Scientist: An aspartate on a target strand sits among arginine, lysine and phenylalanine side chains of our nanobody. The target is PTS transporter subunit EIIB from Pseudostreptobacillus hongkongensis.

Target sequence: MAMFMSDEARALLIYEGIGKKENVDSLENCSTRIRVGVNNLDIINRNLLLEAGAKDIVIVGEDGVQIVMGNKTVPVMEELKKIMK

Starting nanobody: QVQLVESGGGLVQAGGSLRLSCAASRRNDNTRAMAWFRQAPGKEREFVAKIKVRTGRTTYGDSVKGRFTISRDKGKNTVYLQMDSLKPEDTAVYYCAALVMEDYGGGVEFIYYWGQGTQVTVSS

How do they meet?

Colleague: Nothing here is measured; the structures and all effects on binding are model predictions. Numbering runs sequentially along each chain, without an antibody scheme. That aspartate is Asp25. The binder's Arg32 and Phe110 rest against it, and Lys52 forms salt bridges with it and the target's Asp63. The binder's CDR3 loop reaches the target's Lys81, Lys82, Met84 and Lys85, at the end of a helix.

Scientist: The first round is R54I/G107Y, in CDR2 and CDR3. How does it fare?

Colleague: It ranks better and becomes the incumbent, our best so far. Ile54 keeps arginine's contact with the target's Asn39. Tyr107 lies against the target's Lys81 and Lys82, which glycine only grazed. An aromatic ring can suit lysine's hydrocarbon stem, but either edit could be responsible.

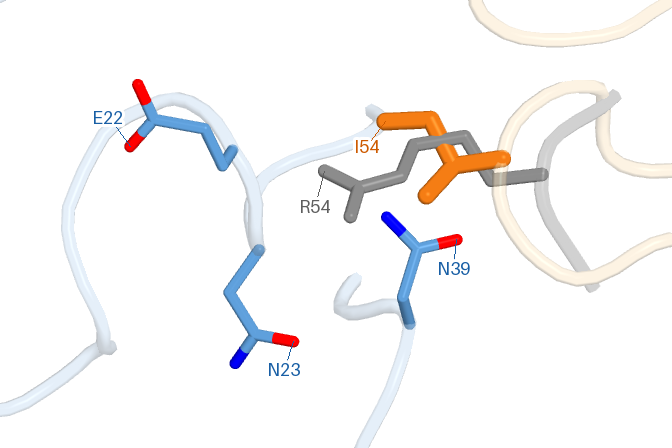
R54I beside the target's Glu22, Asn23 and Asn39, with the old side chain gray, the new orange and target residues blue. The close-ups each come from a single predicted structure, whose polar contacts are dashed; the text goes by what most predictions agree on, which may be fewer bonds.

Scientist: What about A33I/T55I/G106D, one in each CDR?

Colleague: That is expected to enhance affinity greatly, and all three carry forward. Ile33 reaches the target's Asp25, where alanine had no steady contact. Ile55 still meets Asn39, and Asp106, like glycine, only brushes Lys82 and Lys85. The binder's Lys50 gains a salt bridge to Asp63 as Arg57 loses one. Closer packing may help, though no edit is isolated.

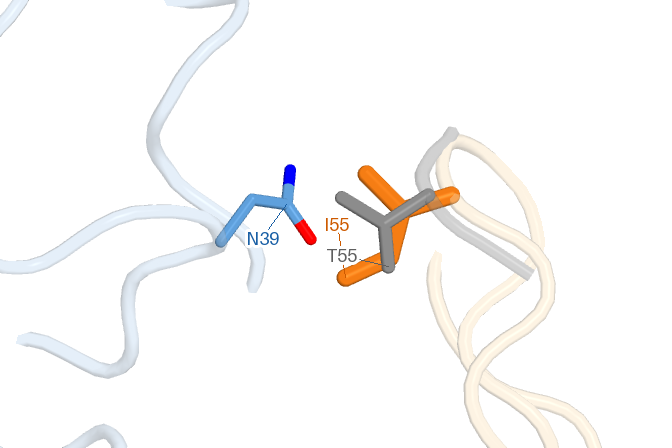
T55I beside the target's Asn39.

Scientist: And K52E/F110Y, in CDR2 and CDR3?

Colleague: It ranks far worse, with no reliable binding arrangement. Glutamate would plausibly repel the target's Asp25 and Asp63, which Lys52 bridges. Tyrosine also adds a hydroxyl where Phe110 covers the target's Val24 to Leu27 and Met84.

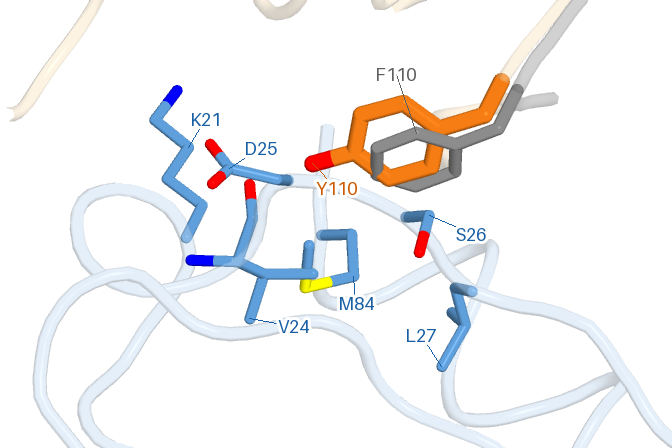
F110Y laid onto the earlier design's pose, near the target's Val24, Asp25, Ser26, Leu27 and Met84.

Scientist: What happens with K52R/D103R/Y107I?

Colleague: Predicted binding is sharply reduced, again without a dependable pose. Arg52 keeps the charge but may fit poorly between the target's aspartates. In CDR3, Arg103 brings positive charge near the target's Lys85, and isoleucine replaces the ring against Lys81 and Lys82. Any could contribute.

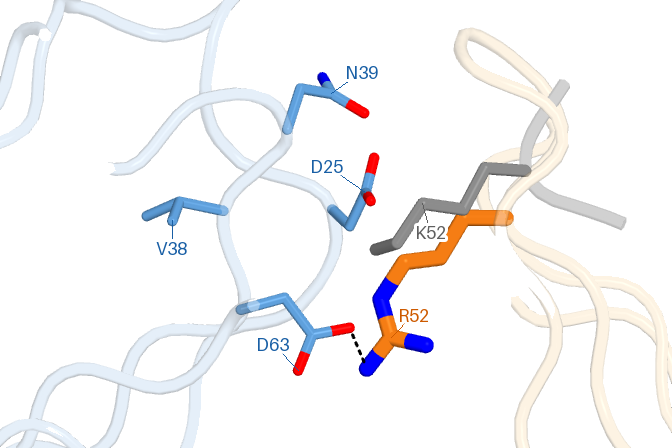
K52R near the target's Asp25, Val38, Asn39 and Asp63.

Scientist: Next is G105K/D106P/F110M, all in CDR3.

Colleague: That ranks worse. Met110 retains the target's Ser26 and Leu27 but loses Val24, Asp25 and Met84, suggesting that a flexible chain covers this patch less well than a ring. Lys105 loses glycine's faint contact with Lys85, while Pro106 stays peripheral.

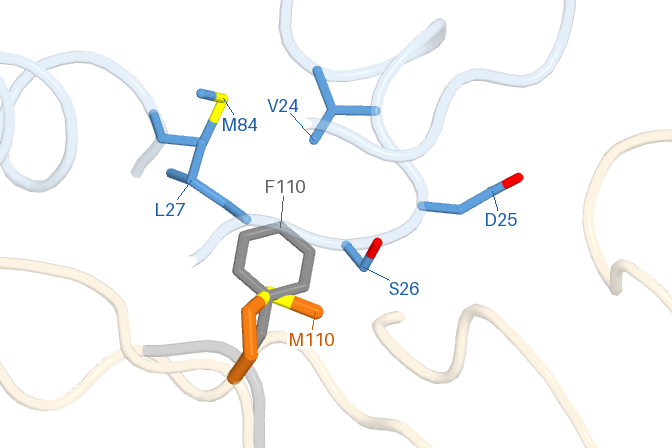
F110M near the target's Val24, Asp25, Ser26, Leu27 and Met84.

Scientist: How about D106H/Y107E, in the same loop?

Colleague: It is expected to reduce affinity. Glu107 touches the target's Lys81 and Lys82 as tyrosine did, but forms no salt bridge despite its charge. His106 only skims Lys82. Losing the acid at 106 may matter, but the contacts leave the cause unclear.

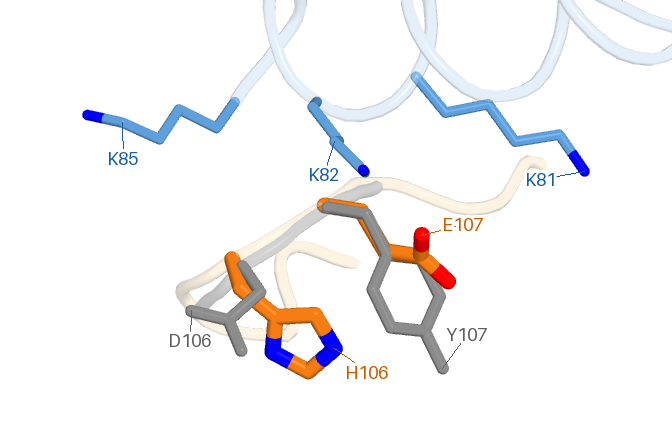
Y107E and D106H near the target's Lys81, Lys82 and Lys85.

Scientist: And Y107D/V108F?

Colleague: The pair is predicted to be severely damaging, and no trustworthy pose emerges. Val108 nestles among the target's Lys81, Met84 and Lys85, with a backbone hydrogen bond to Lys81. Phenylalanine may be too bulky there, though the neighboring ring is lost too.

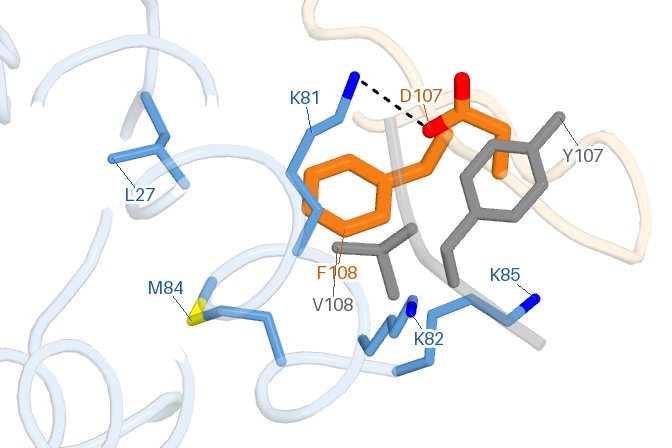
V108F and Y107D near the target's Leu27, Lys81, Lys82, Met84 and Lys85.

Scientist: What does R32K/D106P/F110Y do?

Colleague: Predicted binding is reduced. In CDR1, Lys32 still touches the target's Asp25 but loses arginine's hydrogen bonds to the backbone of Lys21 and Val24. Tyr110 keeps phenylalanine's contacts, and Pro106 remains marginal. Arginine's branched tip can donate to several carbonyls at once, so its loss is a plausible cause.

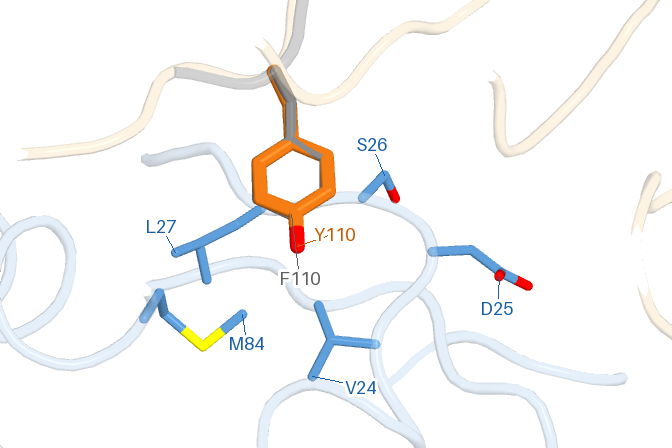
F110Y beside the target's Val24, Asp25, Ser26, Leu27 and Met84.

Scientist: Then G105L/E109A, in CDR3?

Colleague: It ranks worse. Ala109 gives up glutamate's salt bridge and packing with the target's Lys81, while Leu105, like glycine, hardly reaches Lys85. The missing charge pair probably outweighs small gains elsewhere.

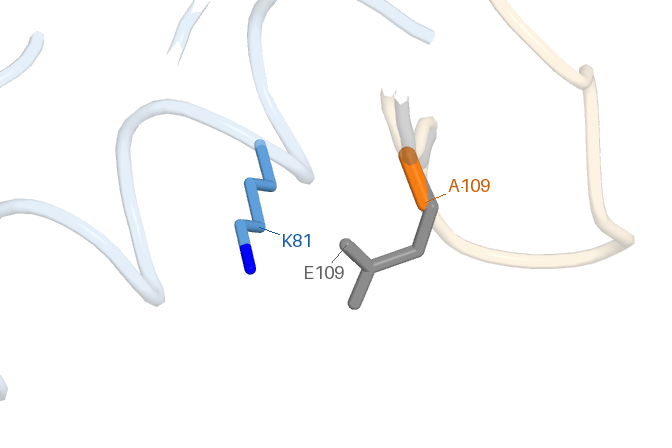
E109A near the target's Lys81.

Scientist: What of R57L/L99F, in CDR2 and CDR3?

Colleague: That is expected to reduce affinity greatly. Leu57 loses arginine's light touch on the target's Asn39, and Phe99 meets Ser26 as leucine did. Such modest contact changes don't explain the drop.

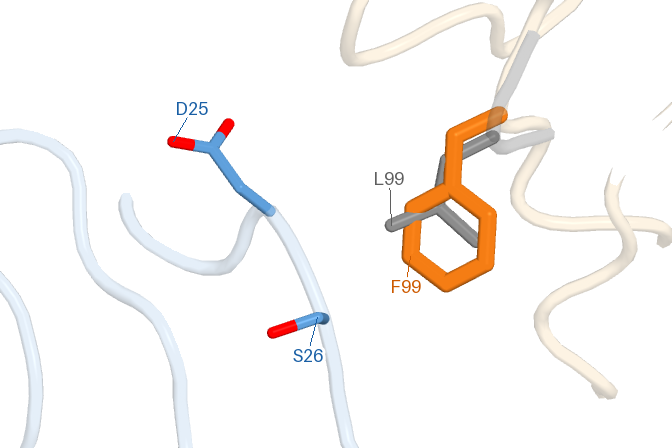
L99F near the target's Asp25 and Ser26.

Scientist: And Y107G/Y112I, both in CDR3?

Colleague: Predicted binding is improved, making this the incumbent. The restored Gly107 only grazes the target's lysines, and position 112 has no steady contact before or after. Elsewhere, the binder's Ile54 gains Glu22, Met101 regains Lys21 and Asp103 regains Lys85, while Phe110 loses Val24. The loop may settle differently; the tyrosine from the first round is dispensable in this combination.

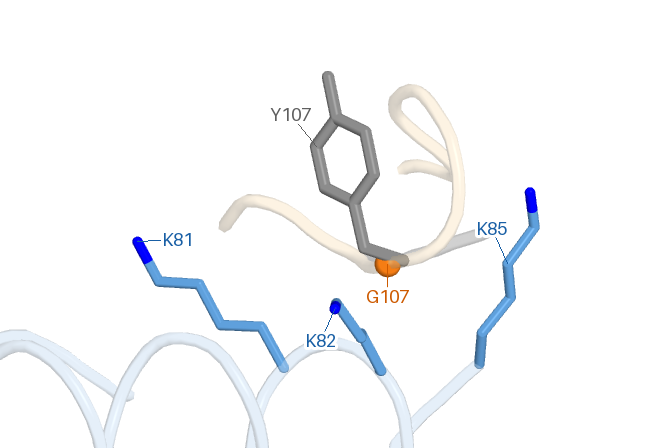
Y107G near the target's Lys81, Lys82 and Lys85.

Scientist: How does R32N/L99I/F110L compare?

Colleague: It ranks far worse, and its placement is uncertain. Asparagine is probably too short for Arg32's hydrogen bonds to the target backbone, and leucine offers less surface than Phe110. The replaced Leu99 had only slight contact with the target's Asp25 and Ser26.

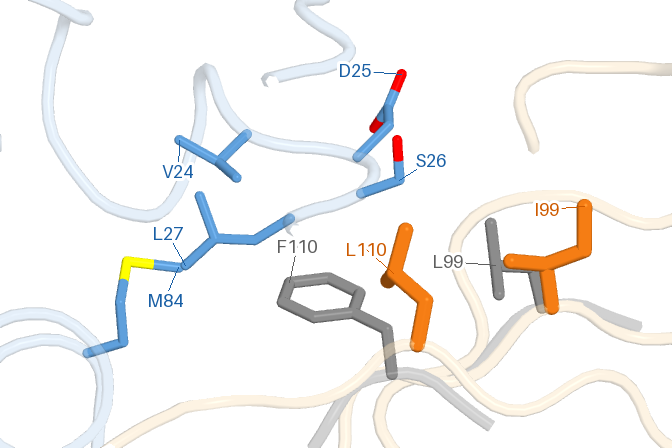
F110L and L99I laid onto the earlier design's pose, near the target's Asp25, Ser26, Leu27 and Met84.

Scientist: What about I33R/G107V?

Colleague: This is predicted to be highly damaging. Yet Arg33 adds a salt bridge to the target's Asp25 and a hydrogen bond to Ser26, and Val107 presses against Lys81 and Lys82. Meanwhile, the binder's Asp106 loses the salt bridge it makes with Lys82 in the incumbent, and Ile54 loses Glu22. The new contacts may come at the expense of the wider fit.

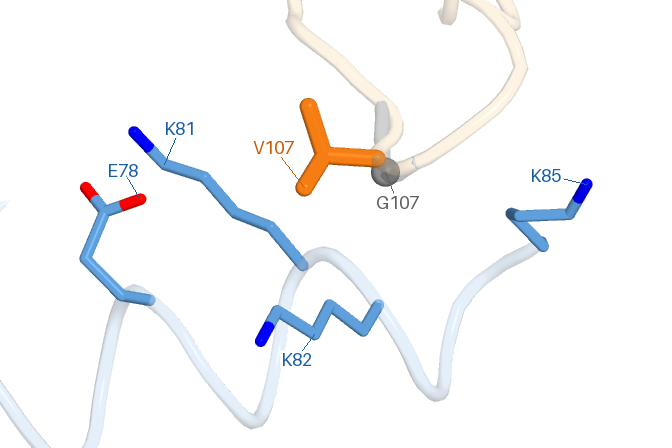
G107V near the target's Glu78, Lys81, Lys82 and Lys85.

Scientist: And K52N/D106E/G107Y?

Colleague: Predicted binding is greatly reduced, with no credible pose. Neutral Asn52 cannot replace lysine's salt bridges to the target's Asp25 and Asp63. Glu106 lengthens the acid paired with Lys82, and Tyr107 adds bulk beside it, so the blame may be shared.

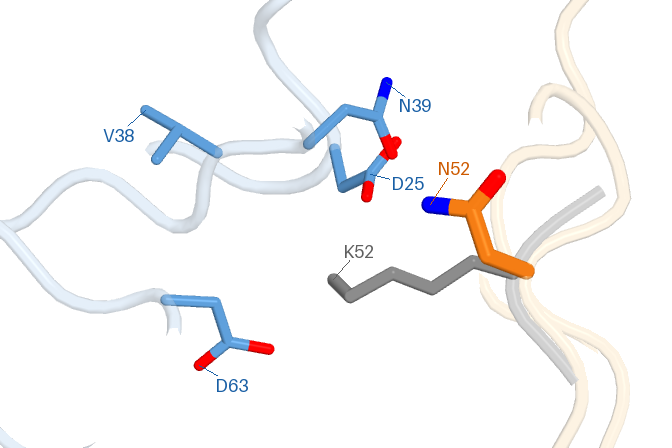
K52N laid onto the earlier design's pose, near the target's Asp25, Val38, Asn39 and Asp63.

Scientist: What comes of I55Q/D103Y/G105D?

Colleague: It ranks far worse. Gln55 keeps the target's Asn39, Tyr103 keeps Lys85 and adds a hydrogen bond to Lys21, and Asp105 preserves the backbone bond to Lys85. The cost may lie elsewhere, since the binder's Asp106 again loses Lys82 and Ile54 loses Glu22.

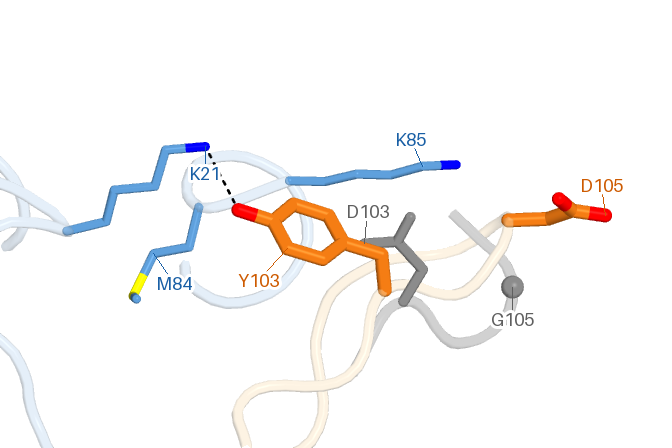
D103Y and G105D near the target's Lys21, Met84 and Lys85.

Scientist: Then K52Y/G107A/F110Y?

Colleague: That is expected to reduce affinity steeply, and the nanobody docks differently. Tyr52 now meets the target's Glu51, Ala107 brushes Asn71, and Tyr110 lies against Arg10 and Lys72. Tyr110 keeps the original site in an earlier round, so losing Lys52's salt bridges is the likelier trigger.

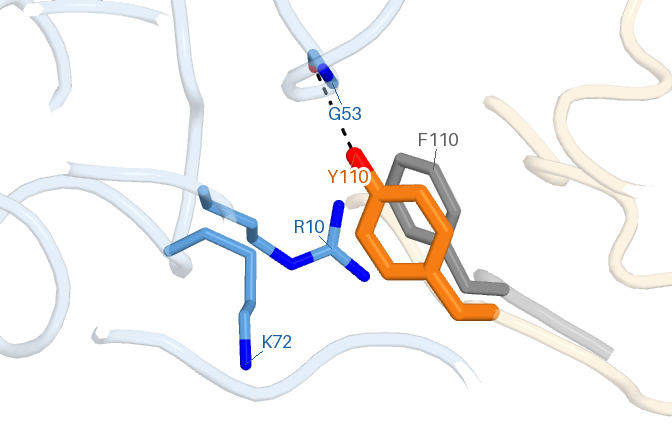
F110Y with the old binder laid onto the new pose, near the target's Arg10, Gly53 and Lys72.

Scientist: And R32H/L99R/G107Y?

Colleague: It ranks far worse. His32 keeps the hydrogen bond to the target's Val24 but loses that to Lys21, perhaps through shorter reach. Arg99 meets Ser26 and Tyr107 meets Lys81 and Lys82, but the binder's Ile54, Met101 and Asp106 lose contacts with Glu22, Lys21 and Lys82, respectively.

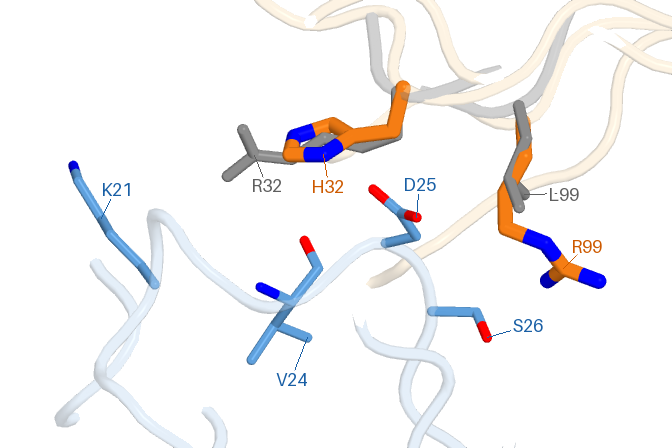
R32H and L99R near the target's Lys21, Val24, Asp25 and Ser26.

Scientist: Which design is best overall?

Colleague: The incumbent from the Y107G/Y112I round. It carries A33I/R54I/T55I/G106D/Y112I relative to the start and ranks far better, with a confidently predicted interface.

Final sequence: QVQLVESGGGLVQAGGSLRLSCAASRRNDNTRIMAWFRQAPGKEREFVAKIKVIIGRTTYGDSVKGRFTISRDKGKNTVYLQMDSLKPEDTAVYYCAALVMEDYGDGVEFIIYWGQGTQVTVSS

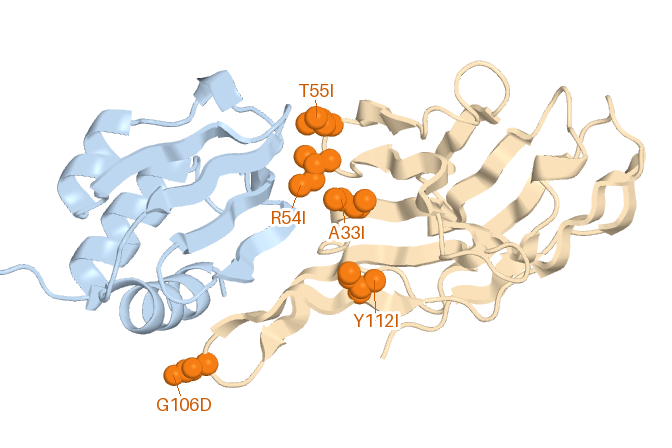
The final complex, with the target pale blue, the binder pale orange and side chains that differ from the start as orange spheres.

Scientist: So what does this target want from a binder?

Colleague: The predictions favor lysines at binder positions 50 and 52 facing the target's Asp63, with Lys52 also bridging Asp25. They favor Arg32 for hydrogen bonds to the backbone of Lys21 and Val24, and Phe110 to cover Asp25 to Leu27 and Met84. Isoleucines at 33, 54 and 55 rest against Asp25, Glu22 and Asn39. Along the target's lysine-rich end, they favor compact Val108, glycines at 105 and 107, and acids at 106 and 109 pairing with Lys82 and Lys81.

They disfavor replacing Lys52, Arg32 or Phe110, even with similar residues, enlarging Val108, or adding contacts while sacrificing existing ones. Every round combines edits, so these preferences for individual positions remain inferences.